# A nanobody at the surface of an integron gene cassette protein

The target is a bacterial integron gene cassette protein, or possibly one domain of it. Its binding site spans several strands, a helical segment and neighboring loops, mixing hydrophobic side chains with polar and charged ones.

Target sequence: MPIIDESNLLSAEEKETYGKLLKIHGHKHEHFLLEIYEDQGSMDMNDLSYVVIINTKATHIKHQKTKTYRSRAGSGSWLAEFEKDLKNGFFNRT

Starting nanobody (VHH) sequence: EVQLVESGGGLVQPGRSLTLSCAASGFISGPLLMTWYRQAPGKQRELVAWISSSGTYYADSVKGRFTISRDNAKNSIYLQMNSLRPEDTALYYCAAYARVSPSGYRTNWYWGQGTQVTVSS

The two are predicted to dock like this:
Amino acid sequence: MPIIDESNLLSAEEKETYGKLLKIHGHKHEHFLLEIYEDQGSMDMNDLSYVVIINTKATHIKHQKTKTYRSRAGSGSWLAEFEKDLKNGFFNRT
Amino acid sequence: EVQLVESGGGLVQPGRSLTLSCAASGFISGPLLMTWYRQAPGKQRELVAWISSSGTYYADSVKGRFTISRDNAKNSIYLQMNSLRPEDTALYYCAAYARVSPSGYRTNWYWGQGTQVTVSS
């Protein structure tokens, strides 16, 4: 699976679920590029909770369709949004 | 200015080999992904292969016959095409997926002009 996560922001569970969602919805892992990076606003100016916000960018390589999902690090909430886009055909050839 | 220039295409007989080259220049940082696509007349564009820091991929139709490689010193990628078949006849072009600025995460696809491969008796 081509995953660019240099700061190690995704959990092993999140990576596993991502791979299962692709398989369930009939996509090849090798057709998707995943890039994870910390959101520029993850250091809240109030600094009340030390919440790390991440951006997960998914690109269908063959169709050149890209979508970015924003979530709290470790929450996995981006996976539900990603699955919705898989189901709705966002990544399909136009 | 980003440029991708393909070369190495030509007319060859079935069963022969060709090596395609893609010379890259003008990227602010190294591309996240380098790819080869092909398109035959009247057909949709087909992903042939890609290479990244994490690995390579080949379409089932070319697996075992084609090899993608990268030479970072020359800023180039290559496609070694062995055991060529008439169905490999297409315009082959390389593409890069890369960041558009050093400080952001916005990306773009960049394309070469293509090089023709014709496999025919």

All the complexes described here are computer models, and the binding outcomes are predicted from them rather than measured. Residues are numbered sequentially along each chain, not by an antibody convention. Each candidate makes one replacement in the best design so far, called the reference, and is compared with it. The nanobody meets the target with its framework as well as its three variable loops, CDR1, CDR2 and CDR3.

## Around target Ile61 and Gln64

Introduced into CDR2 of the starting binder, W50F is a large setback for predicted binding. Binder Trp50 rests against target Pro2, Glu30 and Ile61 and hydrogen-bonds to the Glu30 backbone. With phenylalanine, the model cannot place the binder reliably. The ring is still aromatic, but it is smaller and lacks the indole NH, so lost surface and lost hydrogen bonding are both plausible causes.

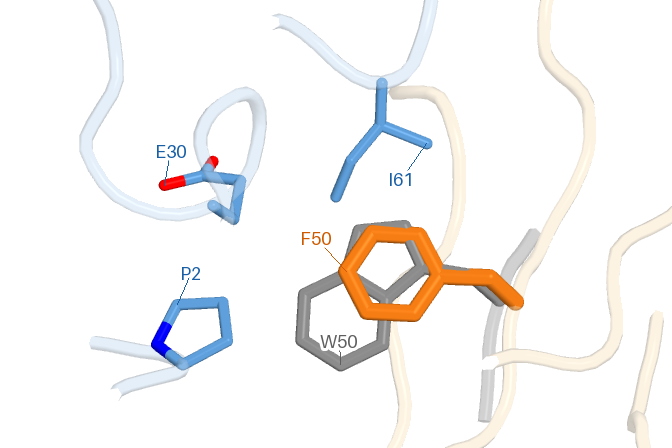
The W50F replacement, with the old side chain in gray, the new one in orange, and target Pro2, Glu30 and Ile61 in blue. Here and below, any dashes link polar atoms that lie close in one sampled model; the description keeps to bonds found in a majority of the models.

The W109N candidate, altered in CDR3, is expected to lose much of its affinity for the target. Binder Trp109 lies against Gln64 on a target strand, whereas the asparagine version has no dependable docked arrangement. A short, polar amide probably cannot supply the broad packing surface of an indole.

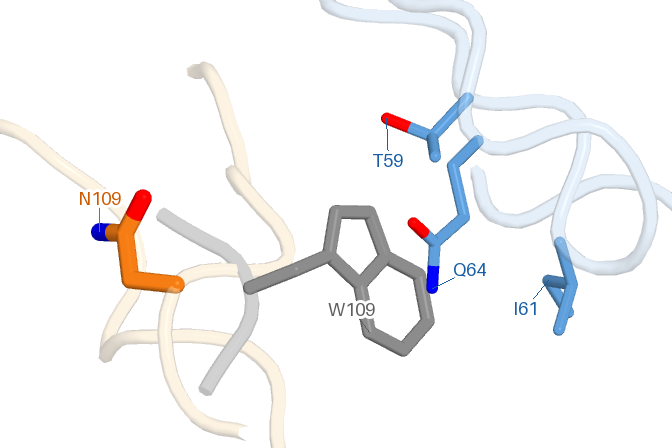
W109N laid onto the earlier design's pose, with target Thr59, Ile61 and Gln64.

The L33N candidate, altered in CDR1, probably binds the target far worse. Binder Leu33 makes a hydrophobic contact with target Ile61, and after the replacement the binding geometry is uncertain. Asparagine is close to leucine in size, but burying its amide against isoleucine would likely cost hydrogen bonds to water with nothing in return.

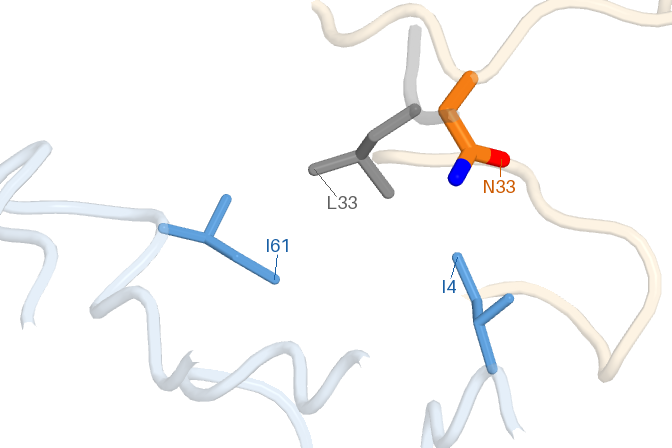
L33N superimposed on the earlier design's pose, with target Ile4 and Ile61.

With A95V, at the base of CDR3, the modeled interface binds better. Binder Ala95 has no consistent contact with the target, while valine just reaches target Gln64. Elsewhere, binder Tyr97 gains a hydrogen bond to target Glu35. The added methyl groups may adjust how the loop sits in this particular design, though so light a contact is thin evidence for a mechanism. This candidate becomes the reference.

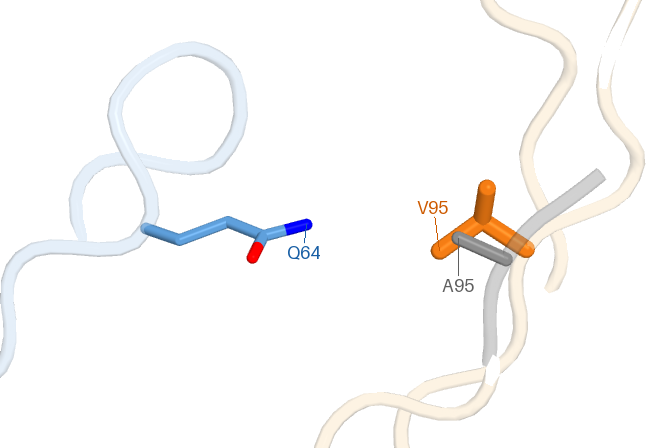
A95V beside target Gln64.

## CDR2 and CDR1 against the target's nonpolar residues

Made in the new reference, W50R is predicted to set binding back severely. The fit of binder Trp50 against target Pro2, Glu30 and Ile61 gives way to a complex with no well-defined orientation. Arginine can donate hydrogen bonds and might seem a good partner for glutamate, but the existing bond goes to the backbone of Glu30. A flexible, charged chain is presumably a poor substitute for a rigid ring between proline and isoleucine.

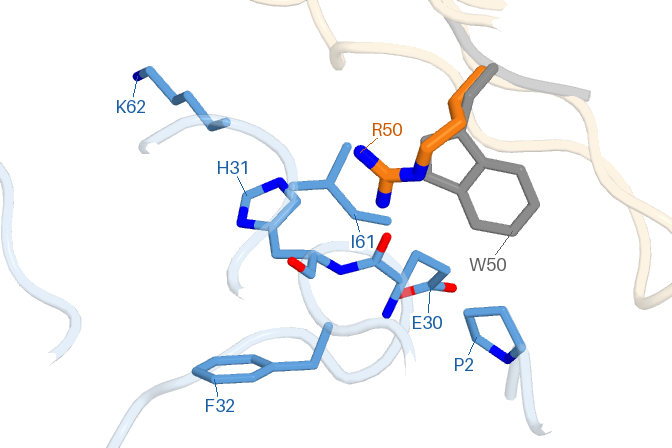
W50R laid onto the earlier design's pose, among target Pro2, Glu30, His31, Phe32, Ile61 and Lys62.

The L33V candidate is computed to lose a great deal of affinity. Binder Leu33 reaches target Ile61, but with valine no trustworthy pose emerges. Valine stays hydrophobic while being shorter and branching nearer the backbone. Taken with the asparagine result, this suggests that the position needs leucine's reach and shape as well as its nonpolar character.

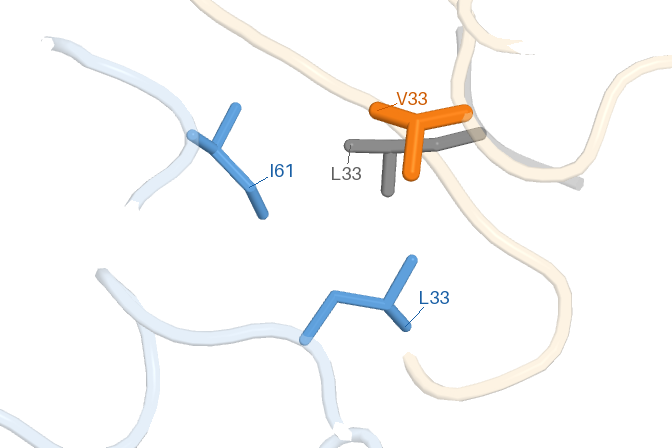
Binder replacement L33V, with the target's own Leu33 and Ile61.

W50F, now tried in the design carrying Val95, probably binds far worse than the reference. Once again, removing the indole that covers target Pro2 and Ile61 and bonds to the Glu30 backbone leaves the binder's placement unresolved. The gain at the base of CDR3 does not appear to compensate.

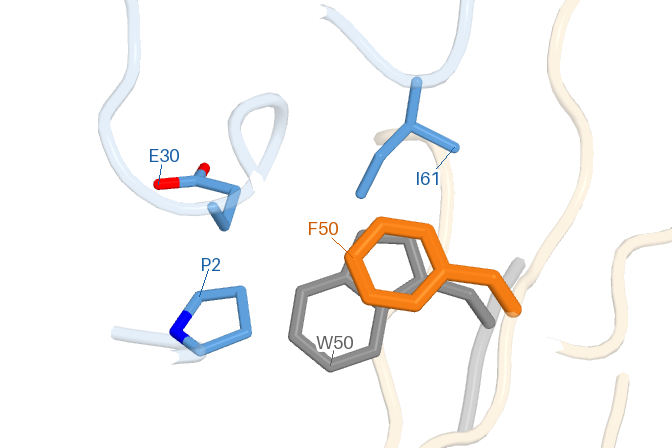
W50F with target Pro2, Glu30 and Ile61.

For the L32I candidate, changed in CDR1, the interface is predicted to bind better. Binder Leu32 packs against target Ile4, while isoleucine brushes lightly against target Ile4, Leu33 and Glu35. The two side chains are isomers, so the difference presumably lies in shape or backbone preference, although these faint contacts do not clearly explain the gain. Ile32 joins Val95 in the reference.

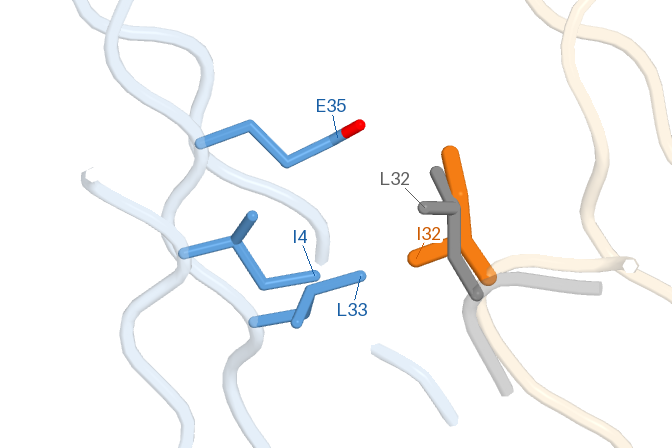
L32I with target Ile4, Leu33 and Glu35.

## Target Lys57 and the margins of the contact surface

Introduced into CDR3, R106D is an improvement for predicted binding. Both the old arginine and the new aspartate only graze target Lys57, but neighboring binder Thr107 now packs against that lysine. A likely explanation is electrostatic: a positive charge near lysine becomes a negative one, and charges can interact without close packing. Asp106 is carried forward with Ile32 and Val95.

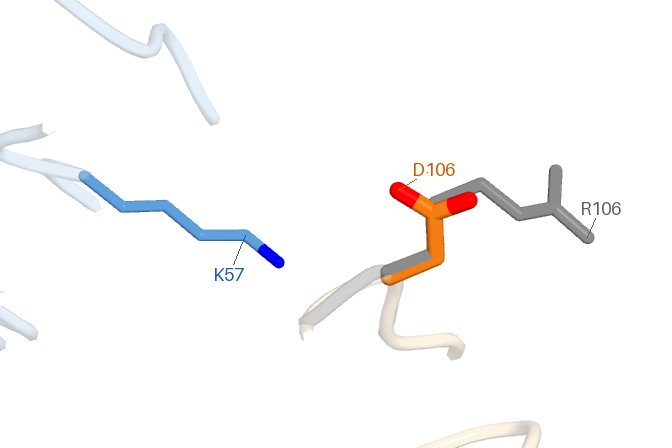
R106D beside target Lys57.

The G30E candidate, changed in CDR1, is expected to keep roughly the affinity of the reference. Neither glycine nor glutamate at binder position 30 holds a lasting contact with the target, so the new charge probably faces solvent. Binder Leu33 picks up a contact with target Leu33, without an evident benefit. The reference keeps Gly30.

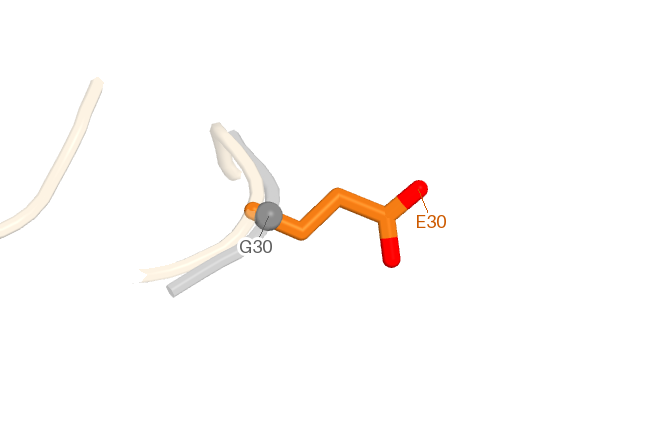
Binder replacement G30E, with no target residue near enough to be drawn.

The V95Y candidate binds far worse, according to the prediction. Binder Val95 only skims target Gln64, and with tyrosine the model finds no convincing way to seat the nanobody. Since alanine and valine both allow a docked complex, the likeliest reading is that the base of CDR3 lacks room for a large ring. A light contact need not mean there is space to fill.

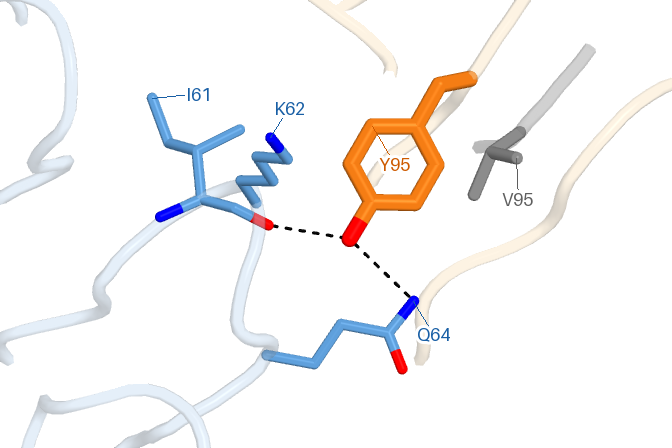
V95Y with target Ile61, Lys62 and Gln64.

With N108A in CDR3, the modeled interface binds much as before. Binder Asn108 has no persistent partner on the target, and neither does alanine. The amide seems dispensable, even though the adjacent binder Thr107 and Trp109 both meet the target. The replacement is not retained.

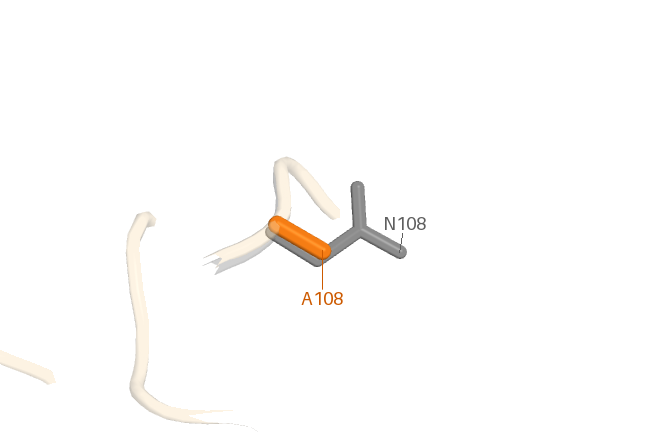
N108A, with no target residue close enough to appear.

## CDR2 beside target Pro2 and Glu30

Placed in this reference, W50Q is a major setback for computed binding. Binder Trp50 offers both packing and a hydrogen bond to the backbone of target Glu30, whereas the glutamine candidate cannot be docked with confidence. Glutamine has an NH donor of its own, which suggests that a donor without the broad ring is insufficient.

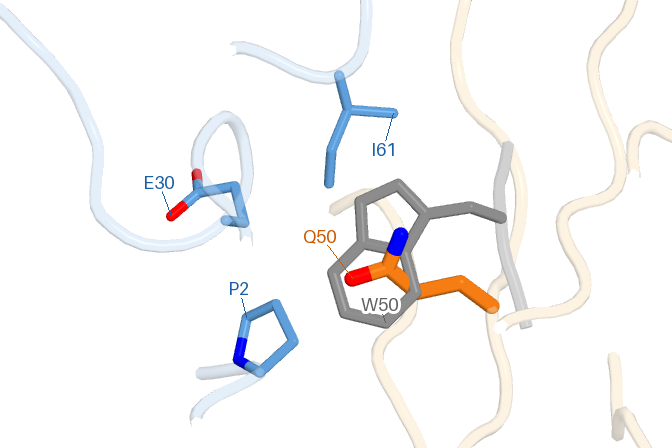
W50Q with target Pro2, Glu30 and Ile61.

The W50M candidate is predicted to lose affinity sharply. Methionine still lies against target Ile61, but gives up tryptophan's packing with Pro2 and Glu30 and its backbone hydrogen bond. Other contacts go too: binder Leu47 with target Lys62, binder Thr107 with target Lys57, and the hydrogen bond from binder Trp111 to target Gln64. A new contact between binder Leu33 and target Leu33 does not offset this. Such scattered losses suggest that Trp50 helps orient the whole nanobody, and it stays in the reference.

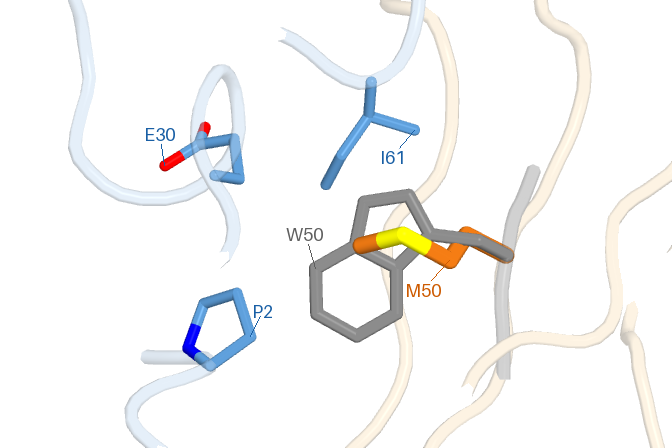
W50M with target Pro2, Glu30 and Ile61.

## CDR3 along the target's strands

The R99G candidate probably binds the target much worse. Binder Arg99 forms a salt bridge with target Glu35 in the starting design, but makes only glancing contact with it in the current reference. With glycine, the bound arrangement becomes uncertain. That faint contact alone does not explain so large a loss. Removing a positive charge near glutamate may matter, as may the extra flexibility that glycine gives the loop.

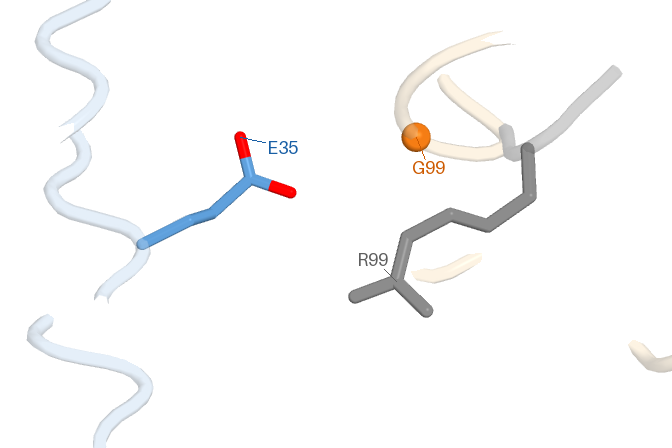
R99G overlaid on the earlier design's pose, with target Glu35.

For the Y105P candidate, the interface is modeled as binding worse. Like binder Tyr105, proline sits against target Tyr37 and makes a backbone hydrogen bond with target Lys57, so the contact partners do not account for the decline. Proline may cover less of the target's aromatic ring, or constrain the loop unfavorably. Tyr105 is kept.

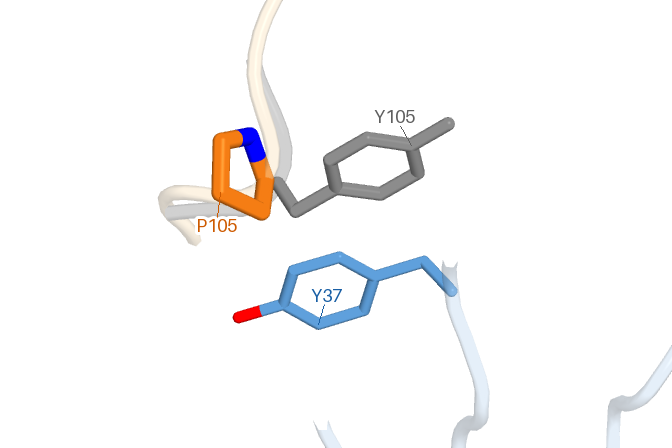
Y105P beside target Tyr37.

Introduced into the reference, V95A is an essentially neutral change for predicted binding. The restored alanine grazes target Gln64 as valine does, and binder Thr107 loses its packing against target Lys57 at no evident cost. Valine's earlier advantage is thus not apparent with Ile32 and Asp106 present, a reminder that a replacement's value can depend on the surrounding sequence. The reference retains Val95.

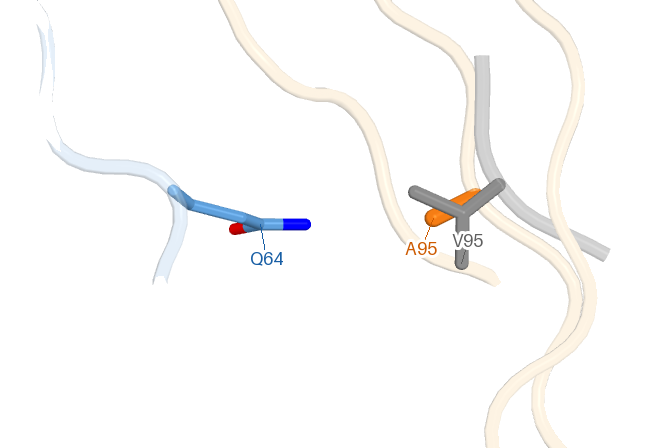
V95A beside target Gln64.

## The interface as a whole

The best design overall carries L32I, A95V and R106D. It is predicted to bind far better than the starting nanobody, with moderate confidence in the modeled interface.

Final sequence: EVQLVESGGGLVQPGRSLTLSCAASGFISGPILMTWYRQAPGKQRELVAWISSSGTYYADSVKGRFTISRDNAKNSIYLQMNSLRPEDTALYYCVAYARVSPSGYDTNWYWGQGTQVTVSS

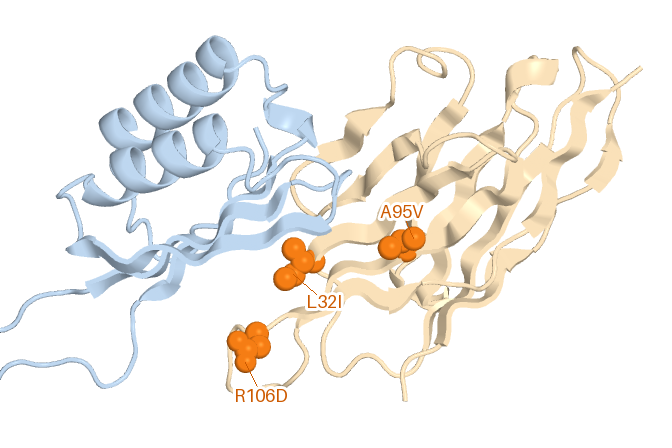
The whole final complex, with the target in pale blue, the binder in pale orange and the side chains that differ from the start as orange spheres.

The predictions favor a binder that surrounds target Ile61 with well-fitted hydrophobic side chains. Binder position 50 calls for tryptophan, which combines a broad ring with a hydrogen bond to the target backbone. Leucine is preferred at binder position 33, and tryptophan at 109, where it covers target Thr59, Ile61 and Gln64.

Other contacts surround this core in the final model, although no replacement tests them. Binder Tyr37 and Leu47 meet target Ile61 and Lys62, and binder Asp60 forms a salt bridge with target Lys28. Hydrogen bonds link binder Tyr57 to target His31, binder Tyr97 to target Glu35 and Thr59, binder Trp111 to target Gln64, and binder Gln44 and Arg45 to target Arg93.

Along the strands, the predictions favor binder Arg99 near target Glu35, binder Tyr105 against target Tyr37, and aspartate over arginine at binder position 106, near target Lys57. Isoleucine suits binder position 32, and position 95 wants a small side chain such as valine or alanine. Binder positions 30 and 108 tolerate the replacements tried but gain nothing from them. The changes to avoid, on these predictions, are replacing Trp50 or Trp109, making Leu33 shorter or polar, putting a bulky ring at 95, and introducing glycine at 99 or proline at 105.